# Reading a nanobody's interface with a bacterial mRNA interferase

The target, a bacterial mRNA interferase: MELNRGDIVIVNLYPKKGDEVGKIRPAVIISGNDENSILDTVILLPFSTDLLDDMFPYRLRIEKRDNLKENSDILINQIRTLSKTRIKEKIAKLSNEEYDLVIQALCKNFQ

The starting binder, a 123-residue nanobody: QVQLQESGGGLVQAGGSLRLSCTTSGRTFDSLSMSWFRQAPGEEREFVGAISSNGGSTYYADSVKGRFTISRDNAKNTFYLQMNSLKTEDTAVYYCAAGDYFVGGNADYYQYWGQGTQVTVSS

A model of the two together, with the target as the first chain:
Amino acid sequence: MELNRGDIVIVNLYPKKGDEVGKIRPAVIISGNDENSILDTVILLPFSTDLLDDMFPYRLRIEKRDNLKENSDILINQIRTLSKTRIKEKIAKLSNEEYDLVIQALCKNFQ
Amino acid sequence: QVQLQESGGGLVQAGGSLRLSCTTSGRTFDSLSMSWFRQAPGEEREFVGAISSNGGSTYYADSVKGRFTISRDNAKNTFYLQMNSLKTEDTAVYYCAAGDYFVGGNADYYQYWGQGTQVTVSS
């Protein structure tokens, strides 16, 4: 599966432990395409349907689109590095403008 | 830590109607996305339909679209599958499945499952 920055994917955020099933939800790939082609991992931000208004730069609201079935907040402060093997499928994509806002929000969290 | 219990299955004549219920316990009902699946003897589980975690959207397999309706009642912690214009092909065990987010019709994506309820449609 080719993975590109701004791709919205279904991902297993937590591996199974014993009888527990992993936690499946959407996330957006924020790592650059050079890294995505070379490494076994990607860097991503998970989504939540527990929508909280006015939370920029900790959250960024996006509307449902394509196979992303619910309006969501991107959880900017919950950055994860995950193995590509946890990516189940691509379901949608951010616009270039939305991707730039995600990167802006992420950078603001380090100031 | 979510427990699901289906009810309302039974025998019904073709053309008839039946309403299935799925009652949840454990986690907060409002945060759950619910999907219905069914399995006929010798077949794999088939997606029937789903309702989103925020309650705004419903999704249906083409085989049931227009005949089946999914709804939720937050006050009763219950999801419903209203089945109308039933056909013998609808005979199956019906399962409810839940997760934190609706992630499509792949049964492998769902964390919590009920025990199932039998629906038999006679000609």

The site combines strand residues, including the target's Ile10, Ile24, Arg25, Lys88 and Glu89, with loops carrying Thr49, Asp50, Lys64, Lys69 and Glu70. The starting nanobody reaches it through its CDR2 and CDR3 loops. Numbering is sequential along each chain and follows no antibody scheme.

Every structure and binding effect here is computed, and none is measured. Each mutant is built on, and compared with, the best design so far: the incumbent.

## CDR3 against the strands and the Lys69 loop

The first mutation is Tyr109 to Ile, replacing a binder ring that rests on the target's Lys88 and hydrogen-bonds to Glu89. It renders the binder less sticky in the prediction. No reliable bound arrangement emerges, so the cause is uncertain, though isoleucine cannot supply that hydrogen bond.

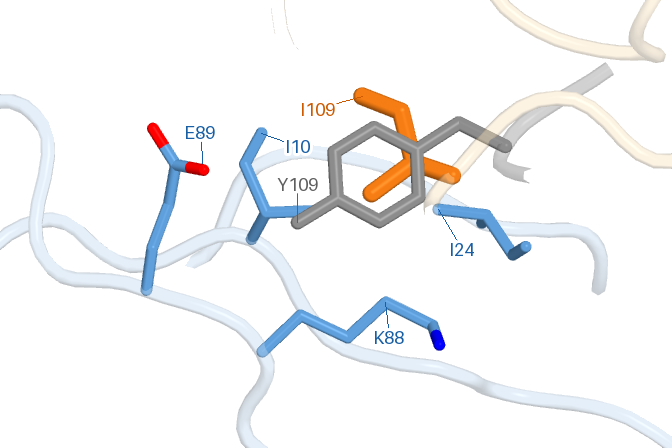
Tyr109 to Ile, with the old side chain in gray, the new one in orange, and the target's Ile10, Ile24, Lys88 and Glu89 in blue. The close-ups each come from a single predicted structure, whose polar contacts are dashed; the text follows the consensus of the predictions, so the two can differ.

Val103 to Leu lengthens a binder side chain lying against the target's Ile10 and Ile24. Predicted binding improves, and this mutant becomes the incumbent. Leucine keeps those contacts and reaches Pro26, probably filling the hydrophobic patch better. The binder's Asn54 and Asp100 also gain hydrogen bonds to the target's Thr49.

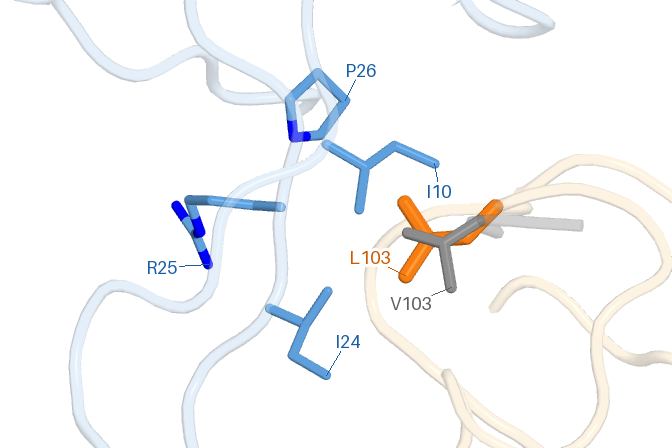
Val103 to Leu, with the target's Ile10, Ile24, Arg25 and Pro26.

Phe102 to Trp enlarges a binder residue that leans on the target's Lys69 and Glu70, its backbone hydrogen-bonded to the latter. The mutation severely compromises predicted affinity. The complex cannot be modelled with confidence; perhaps the larger ring does not fit beside this loop.

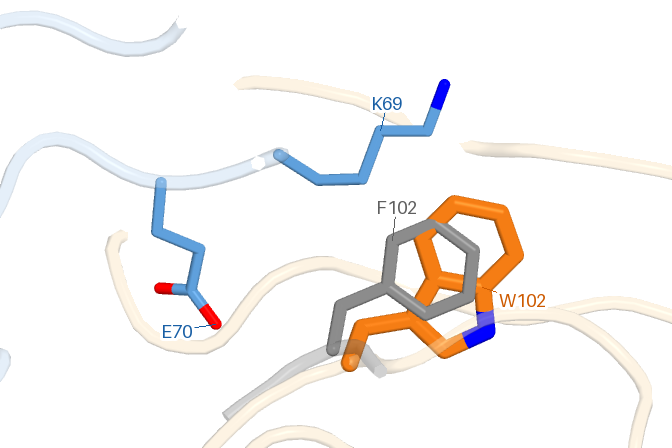
Phe102 to Trp, with the target's Lys69 and Glu70.

## CDR2 and CDR1 along the charged loops

The binder's Ser52 sits against the target's Glu70, and the next mutation is Ser52 to Arg. Its computed effect on binding is strongly negative. There is no dependable structure to inspect, but arginine's bulk may outweigh any attraction to the glutamate.

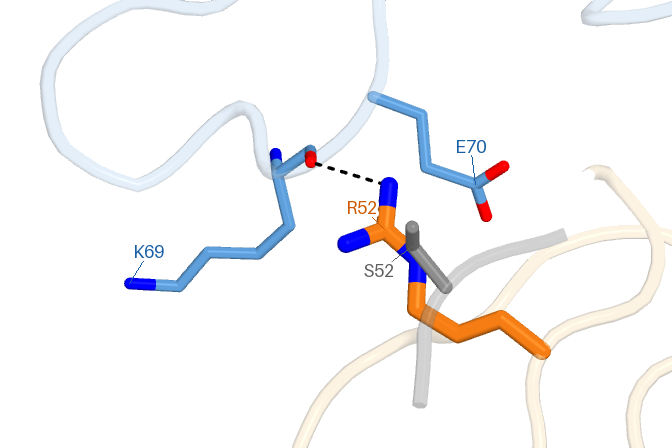
Ser52 to Arg, with the target's Lys69 and Glu70.

Tyr59 to His alters a binder residue that lies along the target's Lys69 and hydrogen-bonds to its backbone. The predicted result is a large loss relative to the incumbent. The mutant's placement is uncertain, so contacts cannot explain the drop.

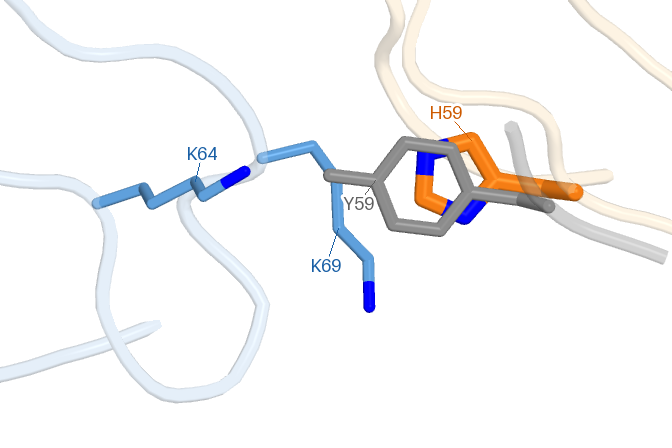
Tyr59 to His, with the target's Lys64 and Lys69.

Ser52 to Lys returns to the binder serine beside the target's Glu70. Bearing this substitution, the nanobody is expected to bind far less strongly. Again no trustworthy complex emerges. Lysine and arginine are both long and positive, so size or charge could be responsible.

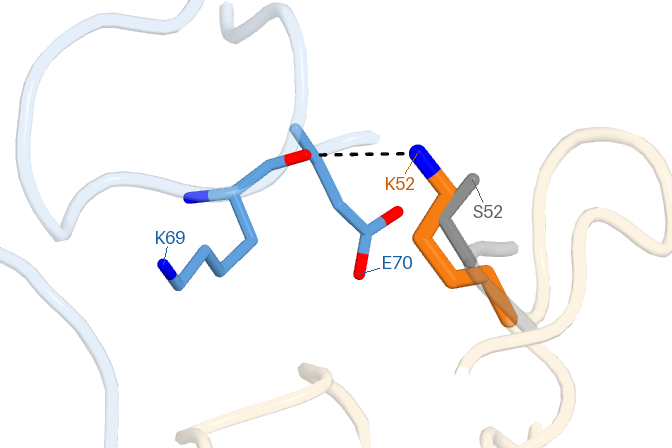
Ser52 to Lys, with the target's Lys69 and Glu70.

The next mutant pairs Ser31 to Lys with Ser52 to Thr. The binder's Ser31, in CDR1, has no steady partner, while Ser52 touches the target's Glu70. Together the mutations make the modelled binder stickier, and both are carried forward. Lys31 forms a salt bridge with the target's Asp50, and Thr52 stays against Glu70. The new charge pair is a plausible contributor, but neither mutation is tested alone, so neither can take the credit.

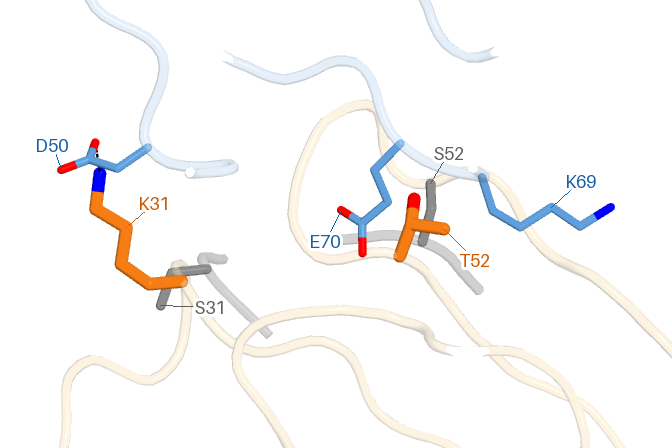
Ser31 to Lys and Ser52 to Thr, with the target's Asp50, Lys69 and Glu70.

## Around the target's Glu89 and Lys64

Phe102 to Tyr and Tyr109 to Asp also come together. The binder's Phe102 touches the target's Lys69 and bonds through its backbone to Glu70. Tyr109 now rests on the target's Ile10, Lys88 and Glu89, still hydrogen-bonded to the last. Predicted binding is much weaker than the incumbent's, with no convincing bound arrangement. Aspartate removes a ring and could repel Glu89, but the added hydroxyl at position 102 may also matter.

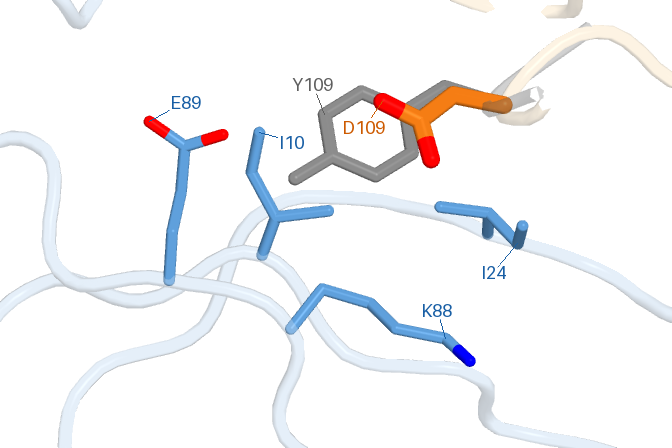
Tyr109 to Asp, laid onto the earlier design's pose, with the target's Ile10, Ile24, Lys88 and Glu89.

Tyr109 to His puts a smaller ring where the binder's tyrosine meets the target's Ile10, Lys88 and Glu89. The mutation sharply reduces computed affinity. Histidine still touches Lys88 and Glu89 but loses Ile10 and the hydrogen bond, suggesting insufficient reach. Elsewhere, the binder's Leu103 leaves the target's Pro26, and its Tyr101 trades contact with Glu70 for a hydrogen bond to the Thr49 backbone.

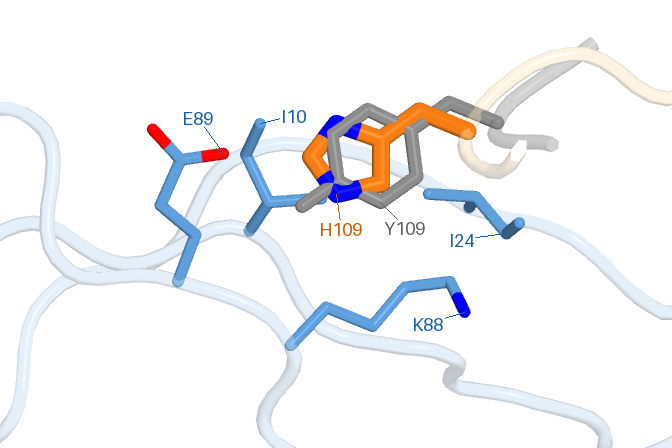
Tyr109 to His, with the target's Ile10, Ile24, Lys88 and Glu89.

Gly55 to Asp adds a side chain at a CDR2 position with no lasting target contact. The predicted effect is positive, making this the new incumbent. Asp55 forms a salt bridge with the target's Lys64, a likely source of the gain. Around the target's Glu70, the binder's Ser33 gains a hydrogen bond while the Asn54 backbone loses its own.

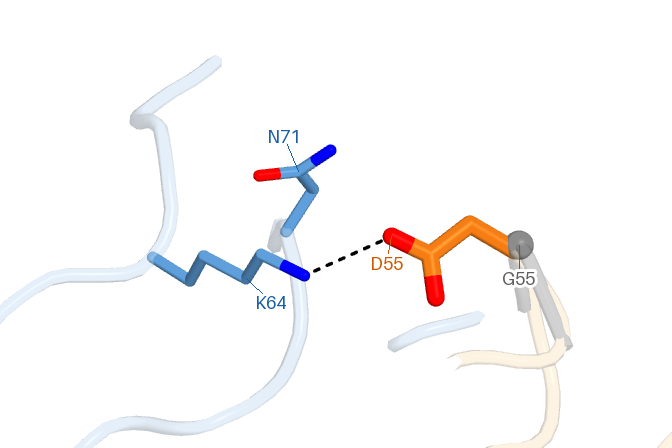
Gly55 to Asp, with the target's Lys64 and Asn71.

Tyr109 to Trp enlarges the binder ring that touches the target's Ile10 and Lys88 and bonds to Glu89. The computed result is a large loss relative to the incumbent. Tryptophan keeps those neighbours and even adds Ile24, but lacks the hydrogen bond. Extra hydrophobic contact apparently cannot replace tyrosine's shape and well-placed hydroxyl.

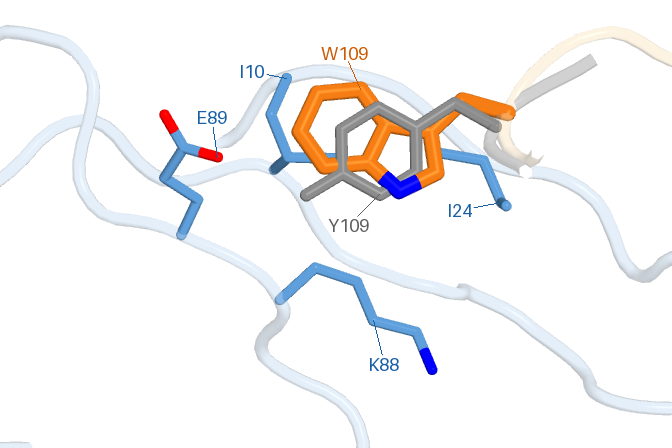
Tyr109 to Trp, with the target's Ile10, Ile24, Lys88 and Glu89.

## The polar network around the target's Glu70

Asn54 to Ser shortens a binder side chain that hydrogen-bonds to the target's backbone at Thr49 and Asn71. With this substitution, the nanobody is predicted to bind about as strongly, and the incumbent stays. Serine loses Thr49 but keeps the Asn71 bond and adds hydrogen bonding to Glu70, which looks like an even trade.

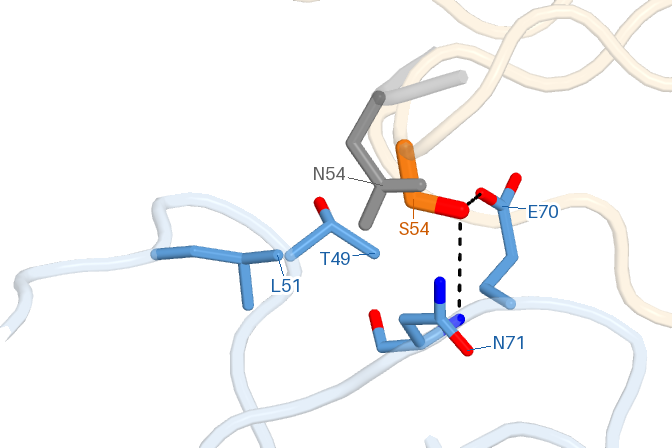
Asn54 to Ser, with the target's Thr49, Leu51, Glu70 and Asn71.

Next, Lys31 to Arg accompanies Tyr59 to Glu. The binder's Lys31 pairs with the target's Asp50, and Tyr59 rests on the target's Lys69. The mutations leave the modelled binder about as sticky as before, and neither is kept. Arg31 preserves the salt bridge and lies against Asp50, while Glu59 forms a salt bridge with Lys69. Charge pairing may substitute for tyrosine's packing in a way histidine cannot, although the two mutations could also be offsetting each other.

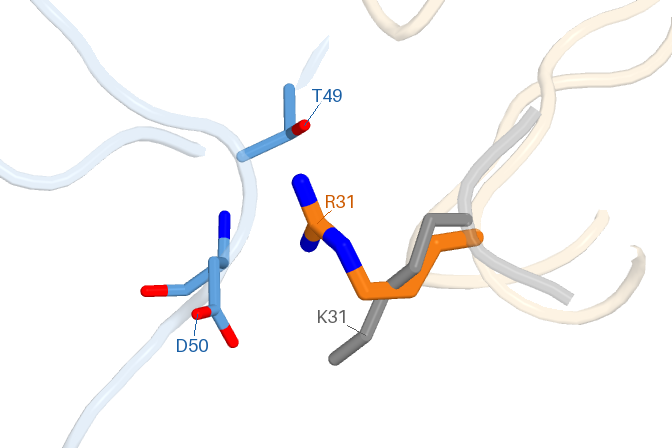
Lys31 to Arg, with the target's Thr49 and Asp50.

Thr52 to Arg replaces the binder threonine tucked against the target's Glu70. The mutation badly compromises predicted affinity. Arginine keeps that contact and bonds to the Lys69 backbone, but brings its positive charge near the target's Lys64. The binder's Ser53, Ser57 and Tyr101 lose hydrogen bonds to the target's Glu70, Lys64 and Ser48, respectively. Repulsion and crowding probably both contribute.

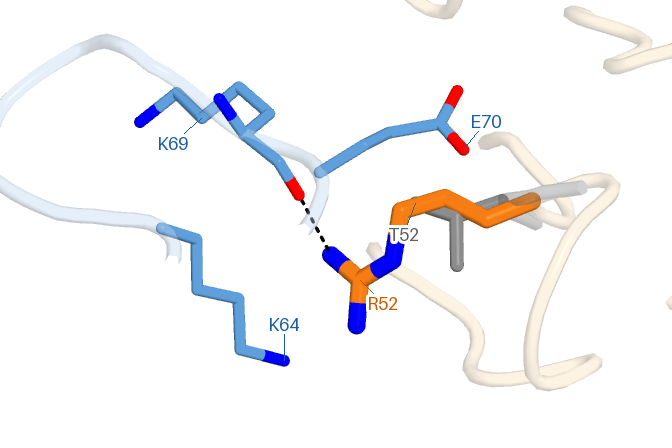
Thr52 to Arg, with the target's Lys64, Lys69 and Glu70.

Thr52 to Leu puts a nonpolar side chain at the same contact with Glu70. The expected effect on binding is negative. Leucine touches the target's Lys69 as well as Glu70, yet the binder's Ser53 backbone and Ser57 again lose their bonds. Since leucine is uncharged, bulk itself seems to disturb the neighbours.

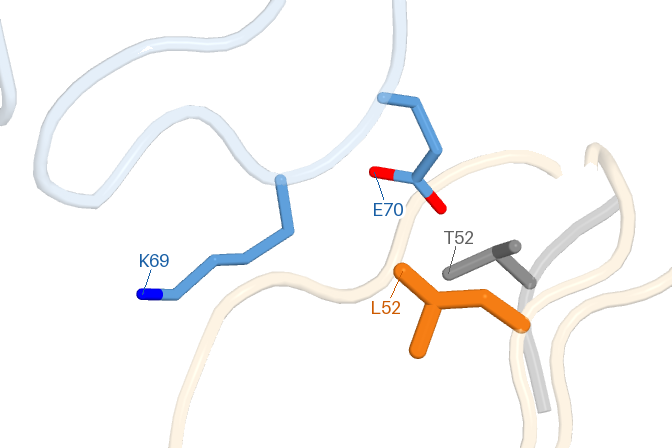
Thr52 to Leu, with the target's Lys69 and Glu70.

Ser33 to Tyr changes a CDR1 residue hydrogen-bonded to the target's Glu70. The predicted result is a steep loss relative to the incumbent. Tyrosine only grazes Glu70, and the binder's Ser53, Asp100 and Tyr101 lose hydrogen bonds to the target's Glu70, Thr49 and Ser48, respectively. The ring is probably too large for this polar network.

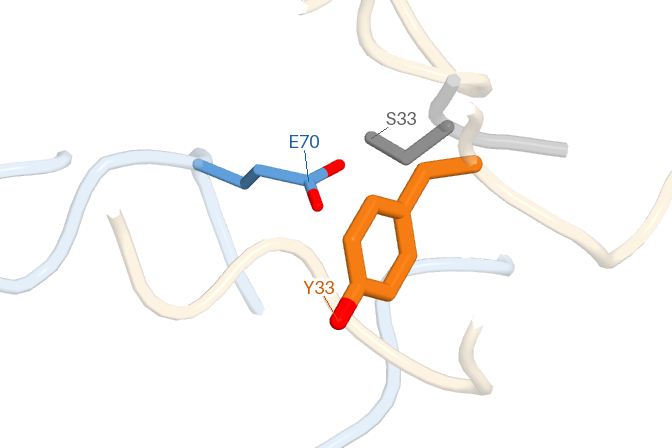
Ser33 to Tyr, with the target's Glu70.

## The rim near the target's Asp19

Tyr112 to Phe removes the hydroxyl from a CDR3 residue that just brushes the target's Asp19. Carrying it, the nanobody is predicted to bind with roughly unchanged strength, so the incumbent stands. Phenylalanine makes no steady target contact, suggesting that the original touch contributes little.

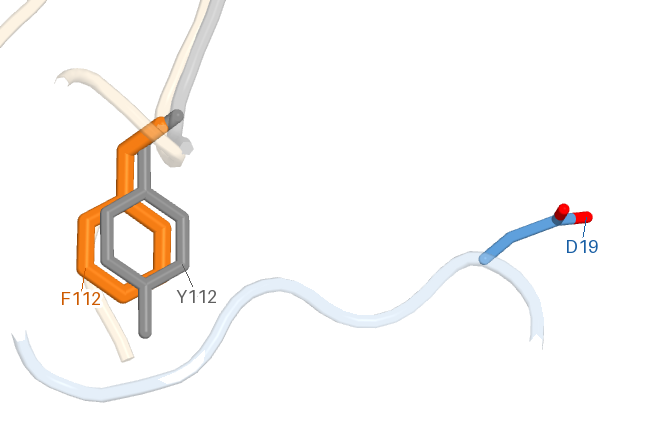
Tyr112 to Phe, with the target's Asp19.

## The whole interface

The best design overall carries Val103 to Leu, Ser31 to Lys, Ser52 to Thr and Gly55 to Asp. It is predicted to bind far better than the start, with a confidently modelled interface.

Its sequence: QVQLQESGGGLVQAGGSLRLSCTTSGRTFDKLSMSWFRQAPGEEREFVGAITSNDGSTYYADSVKGRFTISRDNAKNTFYLQMNSLKTEDTAVYYCAAGDYFLGGNADYYQYWGQGTQVTVSS

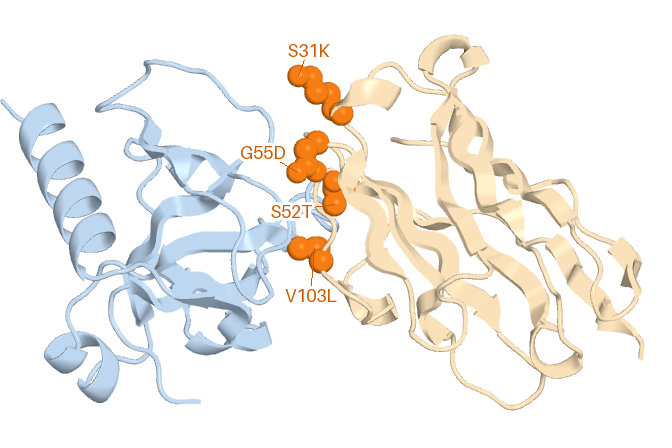
The final complex, with the target in pale blue, the binder in pale orange and side chains that differ from the start as orange spheres.

In CDR3, the predictions favor leucine at 103 against the target's Ile10, Ile24 and Pro26, phenylalanine at 102 beside Lys69, and tyrosine at 109, combining packing with a hydrogen bond to Glu89. The binder's Asp100 pairs with the target's Arg25, Tyr101 nestles among target residues including Pro26 and Phe47, and Gln111 meets the target's Val21 and Gly22, though no mutant tests these positions.

In CDR1 and CDR2, they favor complementary charges: negative at 55 for the target's Lys64 and, less certainly, positive at 31 for Asp50. Around the target's Glu70 they prefer small polar side chains, such as the binder's Ser33 and Thr52. There is some latitude for serine at 54, phenylalanine at 112 and, at least alongside Arg31, glutamate at 59.

The predictions disfavor long or bulky side chains at 52, especially positive ones, as well as tyrosine at 33, histidine at 59, tryptophan at 102 and every replacement tried at 109. On this target, a larger side chain seems to help only when it leaves the surrounding hydrogen bonds largely intact.